Fitting a minibinder to a mycobacterial LpqB-family beta-propeller

The chemical problem at this site was to satisfy several kinds of surface at once. The target, a Mycobacterium LpqB family beta-propeller domain-containing protein, offered a strand edge with backbone groups available for hydrogen bonding, loops carrying leucine and valine, and charges of both signs. All structures here were computed, and each outcome describes a forecast shift in binding rather than a measurement.

Target sequence: PDGRRVGGRSRLVGTVELGLPVRDVALGNDGNTAYVASCGPVVGSVLDVVDTRAATIVSTHKINEITGPLTRMTLSRDGERAYLISDDRVTVLGTRTQDVLGEVRVTKHPSALVESPDGHYLYVADHSGVLSVARLSSGTAPAAPCSGADEDDDATTGWLPELAPWEPVLA

Starting 74-residue binder: MDERIRREIEAAVDRVLRSRGREAVRVPLPASYGPSLRDAVRRLLARRLDQASSPTVQNWRIEAADDGFVLSVR

Co-folded model of the target and the binder:
Amino acid sequence: PDGRRVGGRSRLVGTVELGLPVRDVALGNDGNTAYVASCGPVVGSVLDVVDTRAATIVSTHKINEITGPLTRMTLSRDGERAYLISDDRVTVLGTRTQDVLGEVRVTKHPSALVESPDGHYLYVADHSGVLSVARLSSGTAPAAPCSGADEDDDATTGWLPELAPWEPVLA
Amino acid sequence: MDERIRREIEAAVDRVLRSRGREAVRVPLPASYGPSLRDAVRRLLARRLDQASSPTVQNWRIEAADDGFVLSVR
Repeated sequence: PDGRRVGGRSRLVGTVELGLPVRDVALGNDGNTAYVASCGPVVGSVLDVVDTRAATIVSTHKINEITGPLTRMTLSRDGERAYLISDDRVTVLGTRTQDVLGEVRVTKHPSALVESPDGHYLYVADHSGVLSVARLSSGTAPAAPCSGADEDDDATTGWLPELAPWEPVLA
Repeated sequence: MDERIRREIEAAVDRVLRSRGREAVRVPLPASYGPSLRDAVRRLLARRLDQASSPTVQNWRIEAADDGFVLSVR
């Protein structure tokens, strides 16, 4: 086994100075890129793209769409999107362009989230002690016909396909 | 860091923000700047871009290049 895991001690192998309080980090699927979400009192929310092999900052992006305290970030299963939690909102970025693809409110006090292995669902943990699920729309289909929550409202633990979080409510 | 570089930083920030997304602006650095000075410049660029872009609510980007940085806004 790897000497870092069996009988050995962890050691620091390198440091990249980002210059702002870091809130979270996510690693791209090939391990070559790290996405670092930071939030400072003056600059606000910033995403750094880091080359993990060179240990250098490739780019720094200001994301003004994130207005509350940034607390968590995770990647989609395919690595094409980043989900950033701030306050009561989840902002979705494309990882290749760092463009904001959308913003959704899934729960009132989100604390963490992960995407399902098949990429069709987003599981959102909430500080209130609730785990919620939102269905992810790949084609940004209209959510209005999917408001069929009135048909199966008695399923308290069931996963509801009613949310289409990638479509803006007011364009 | 050189006072001339500081002036070039201010000019580049003003130029990229005035372009309103129409152009990227290069900020070349002397070859004598090592990693620590390059990082100090990056931090200064970020602070200046953020300070100057606040009234316009523009997203900004700083990209590393071999000879310095490239600034852009959206």

The binder's second strand paired with the target's edge, W60, I62 and A64 making backbone hydrogen bonds to target K62, T60 and V58, respectively. Its second helix supplied salt bridges from R42 to target D48 and from D50 to target K62, while R74 on its third strand reached target D99. Every substitution below was made in the binder and judged against the parent sequence, meaning the best design up to that point.

The first step combined V57L and Q58H, in the loop before the second strand, with I62T, and gave a large predicted loss. V57 and the backbone of Q58 had contacted target N64, while I62 had paired with target T60. The variant could not be placed reliably, so the cause remained unclear.

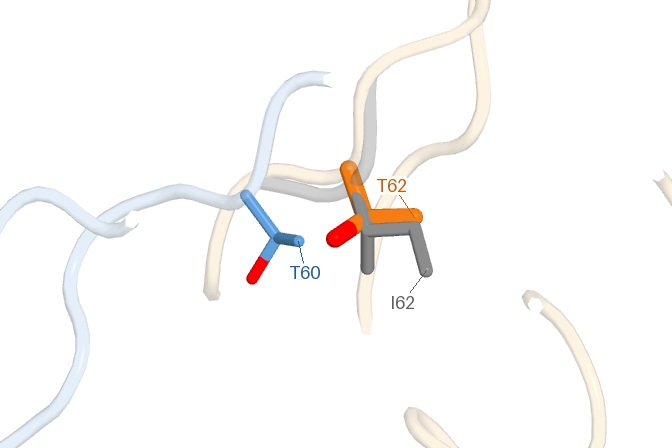
I62T beside target T60, with the old side chain in gray, the new one in orange and the target in blue. Throughout, dashed lines are the polar contacts of just the one model drawn; the text follows the consensus of the predictions, so the two can differ.

D50E with I62F was expected to reduce affinity sharply. D50 had rested on target V43 as well as bridging to target K62. A longer acid or a bulky ring at 62 may have fitted poorly, but no trustworthy complex emerged to distinguish these possibilities.

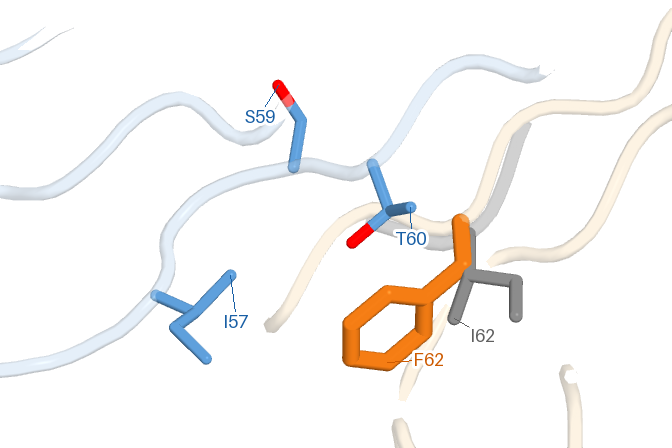
I62F with target I57, S59 and T60.

Next came D39R, D50G and R61E, which together came out ahead in the prediction. On the helix, D39 had only grazed target E17, a like charge, whereas R39 packed against it and formed a salt bridge, a plausible source of the gain. G50 gave up the bridge to target K62. On the strand, E61 still lay against target H61 but lacked the arginine's hydrogen bonds to that residue and to target T97. Binder Q51 also gained contact with target V42, and binder R74 with the backbone of target T97. All three substitutions entered the parent sequence, their separate contributions unresolved.

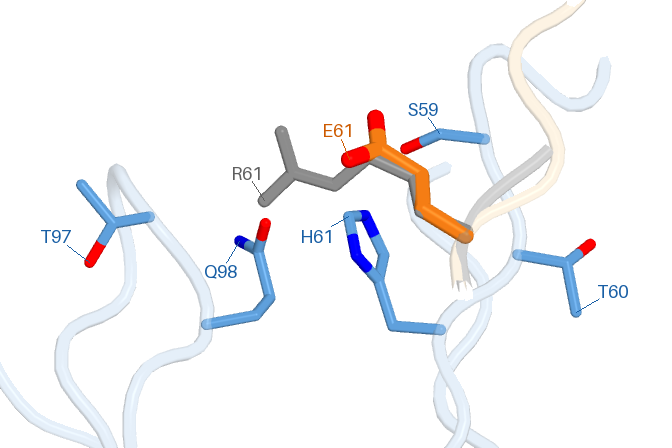
R61E with target S59, T60, H61, T97 and Q98.

R43T and E63F left predicted affinity essentially unchanged. The phenylalanine packed on target S59 and H61, where the glutamate had made little contact, but the short threonine lost the arginine's contact with target G19. These changes and several small rearrangements nearby may have cancelled out, and the pair was not kept.

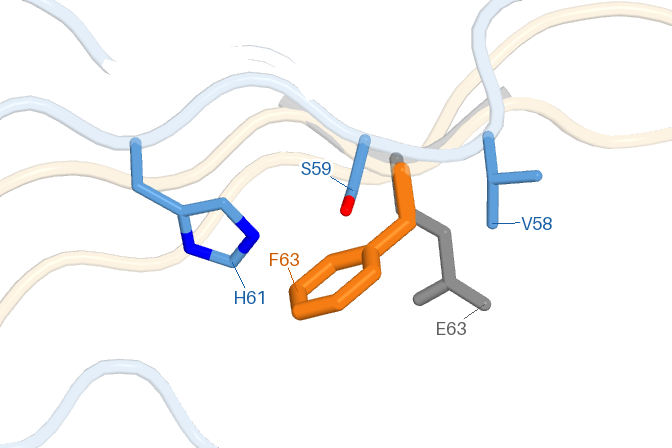
E63F with target V58, S59 and H61.

With A64E and R74L, predicted affinity decreased steeply. E64 retained the alanine's pairing and packing with target V58. Leucine at 74, however, could replace neither the salt bridge to target D99 nor the hydrogen bonds to the backbone of target T97 and Q98, and binder R42 lost its bond to target L18. Removing the positive charge was a likely cause, although the added acid may have contributed.

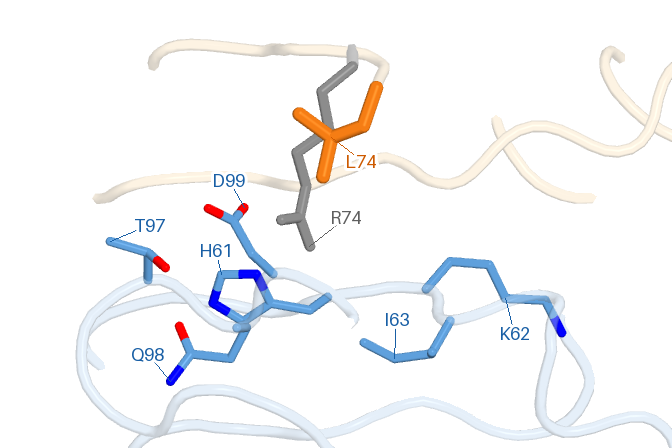
R74L with target H61, K62, I63, T97, Q98 and D99.

The helix substitutions R43I and A46M were predicted to boost binding. I43 sat against target G19, as the arginine had. A46 had scarcely reached target V43, but the long, flexible methionine packed on target L20 and T60. Covering more nonpolar surface was a reasonable explanation, though methionine was not tested alone. Both joined the parent sequence.

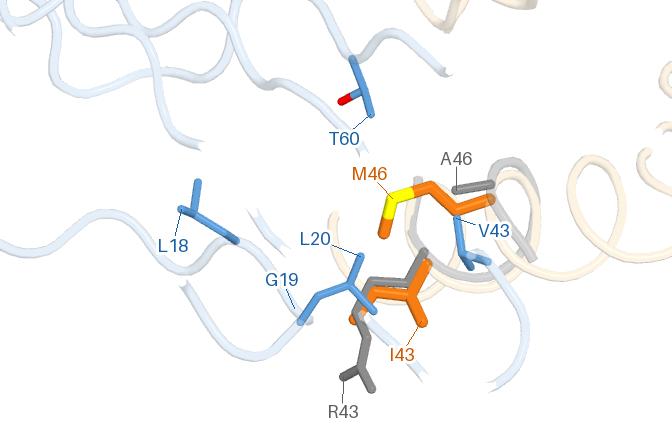
A46M and R43I with target L18, G19, L20, V43 and T60.

Q51L with A64I came out behind in the prediction. L51 touched target V42 just as the glutamine had, and I64 kept its strand pairing with target V58 while adding contact with target I57. The contacts did not account for the loss; extra hydrophobic bulk was evidently no guarantee of improvement.

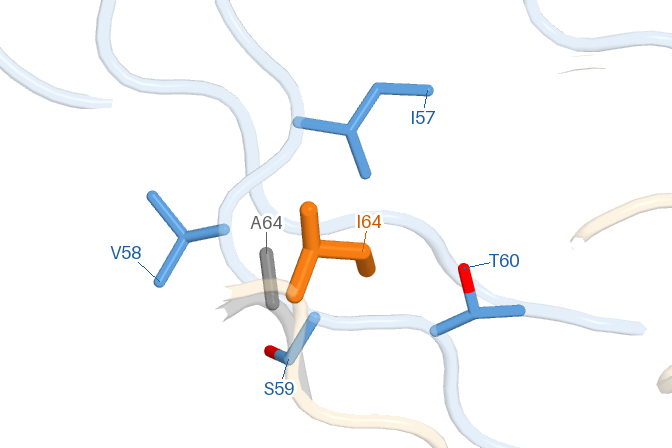
A64I with target I57, V58, S59 and T60.

Two strand substitutions, E61L and E63L, made no appreciable difference to predicted binding. L61 took over the packing on target H61, and L63 remained as marginal to target V58 and S59 as its predecessor. Neither acid seemed essential, and the parent sequence stood.

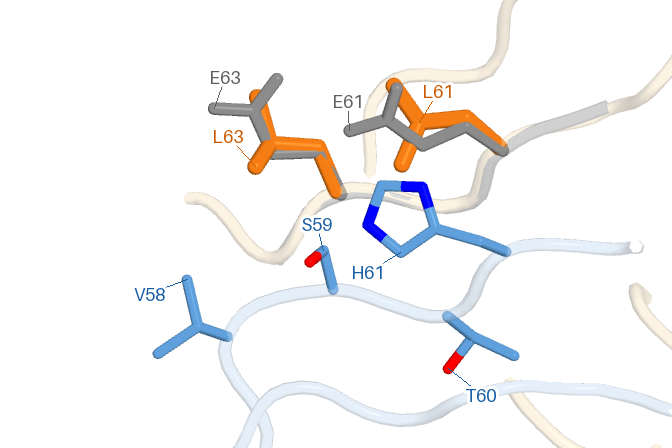
E61L and E63L with target V58, S59, T60 and H61.

A large predicted loss followed R39D and W60E. The reversal at 39 removed the salt bridge to target E17. The tryptophan had spread across target V43, V46, T60 and K62, whereas glutamate kept only the packing and backbone pairing with K62, and the binder shifted position. An acid was probably a poor replacement for a broad ring on this largely nonpolar patch, but either substitution could have been costly.

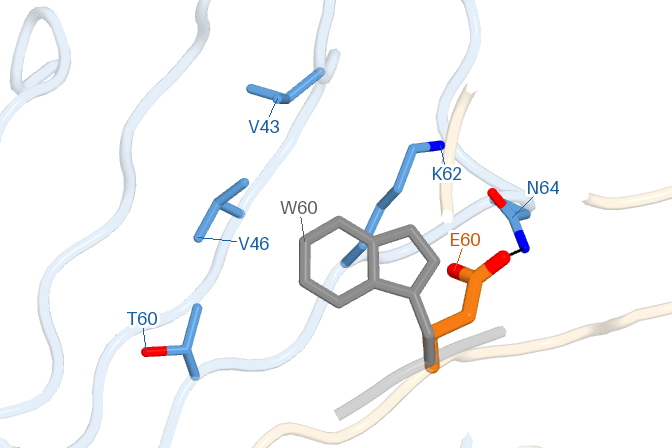
W60E with target V43, V46, T60, K62 and N64.

I43V and I62Q were also predicted to diminish binding greatly. V43 of the binder still met target G19, and Q62 still paired with target T60. Elsewhere, binder M46 lost contact with target T60, and binder N59 with target I63 and E65. Threonine, phenylalanine and glutamine at 62 had now all appeared in large losses, always with other substitutions. Isoleucine may therefore have helped hold the binder's strand in shape.

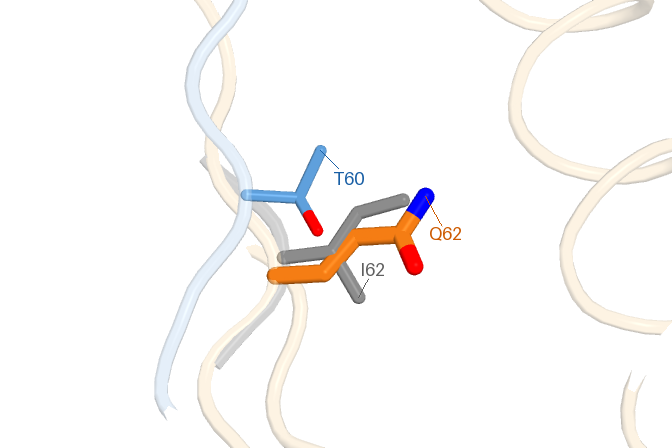
I62Q beside target T60.

The combination of R39K, R42A and N59D fell far behind in the prediction, with no dependable binding geometry. Lysine preserved the charge at 39, but alanine could not reproduce R42's salt bridge to target D48, its hydrogen bonds to target L18 and T60, or its packing on target I57. Aspartate at 59 also put a negative charge where asparagine had hydrogen-bonded to target N64 and the acidic E65.

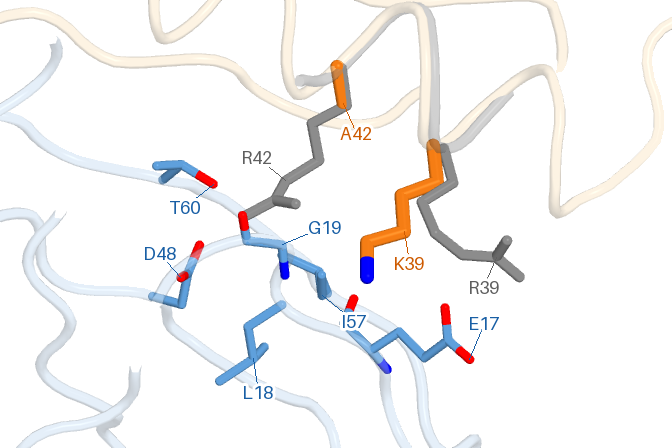
R39K and R42A, laid onto the parent's pose, with target E17, L18, G19, D48, I57 and T60.

Predicted affinity decreased heavily with M46H, N59F and E61R, and the model again gave no reliable placement. Histidine was more polar than the methionine that had covered target L20, and phenylalanine lacked the hydrogen-bonding amide of N59. Arginine beside target H61 merely restored the starting residue, making it a less obvious suspect.

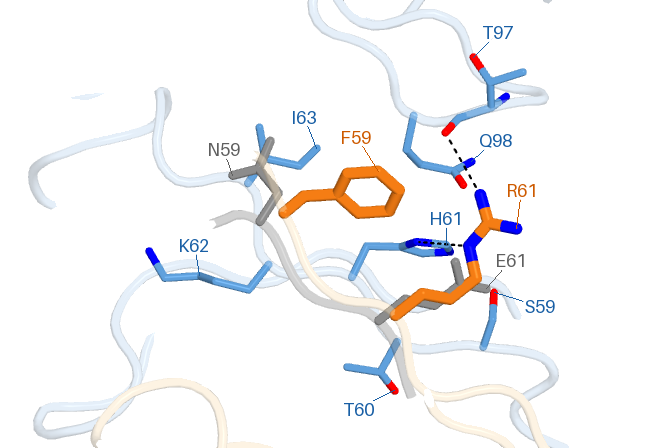
N59F and E61R with target S59, T60, H61, K62, I63, T97 and Q98.

In the following step, R47Y, W60L and R74H were expected to reduce affinity drastically. R47 had only brushed target V42 and V43, but W60 had provided broad packing and R74 the bridge to target D99. A smaller leucine and a mostly neutral histidine might have weakened both, although the new complex was too uncertain to show this.

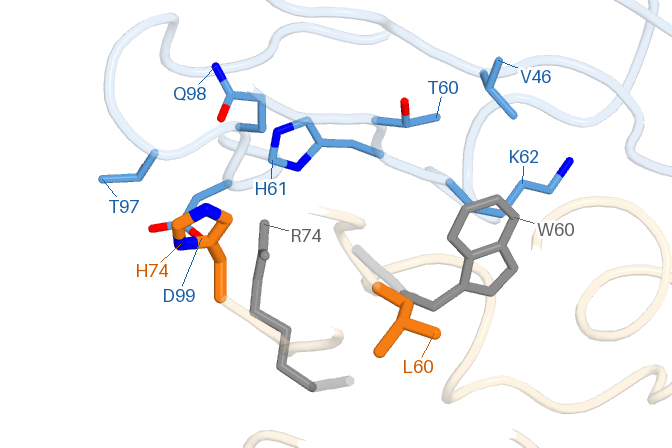
W60L and R74H, laid onto the parent's pose, with target V46, T60, H61, K62, T97, Q98 and D99.

V57Y, N59D and A64I produced a large predicted loss and no credible docking arrangement. They enlarged the side chains that had packed on target N64 and V58, and again replaced the amide near target E65. All three variants at 59 had fared badly, consistent with a need for asparagine without isolating it.

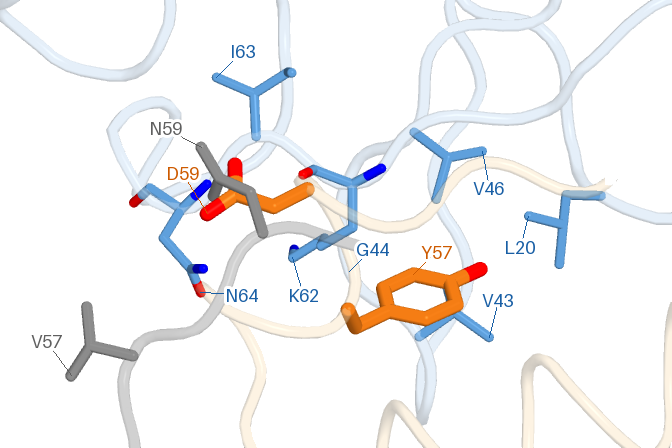
N59D and V57Y, laid onto the parent's pose, with target L20, V43, G44, V46, K62, I63 and N64.

R47Y with P55G was expected to enhance affinity. Where the helix arginine had made only glancing contact, tyrosine packed on target L20, V42 and V43, a nonpolar cluster suited to an aromatic ring. Binder N59 traded one hydrogen bond to target N64 for packing, and the contacts of binder Q51 and Q58 lapsed. Neither proline nor glycine at loop position 55 touched the target consistently, though added flexibility could have mattered. Both substitutions were kept, and the result suggested that the earlier loss involving R47Y had come from its companions, W60L and R74H.

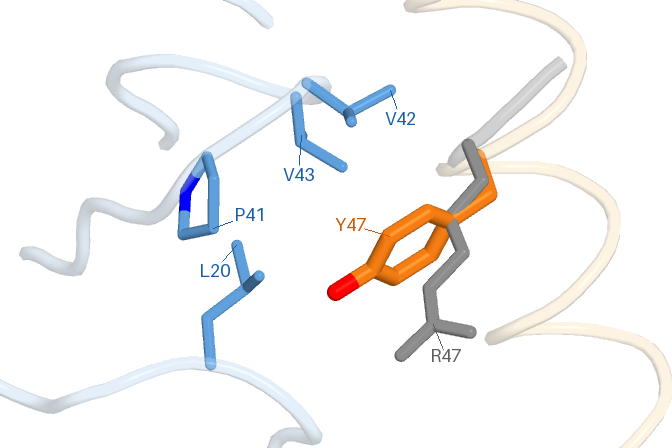
R47Y with target L20, P41, V42 and V43.

That variant was the best overall, carrying D39R, R43I, A46M, R47Y, D50G, P55G and R61E. It came out far ahead of the start in the prediction, with a confidently modelled interface.

Final binder: MDERIRREIEAAVDRVLRSRGREAVRVPLPASYGPSLRRAVRILLMYRLGQASSGTVQNWEIEAADDGFVLSVR

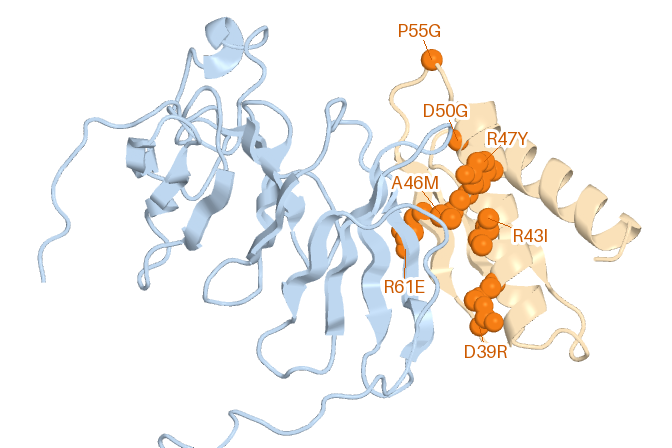
The final complex, with the target in pale blue, the binder in pale orange and side chains that differ from the start as orange spheres.

For this target, the predictions favored a binder strand paired through positions 60, 62 and 64, with tryptophan at 60 covering target V43 and V46, isoleucine at 62, a small alanine at 64, and asparagine at 59 bonding to target N64 and E65. They favored arginines at binder positions 39, 42 and 74, opposite target E17, D48 and D99. On the helix, they favored isoleucine at 43 against target G19, and methionine at 46 and tyrosine at 47 over the patch formed by target L20, V42 and V43. Binder positions 61 and 63 appeared more permissive. With the caveat that substitutions were always tested in groups, the predictions argued against stripping those positive charges, shrinking W60, replacing N59 or I62, or enlarging A64.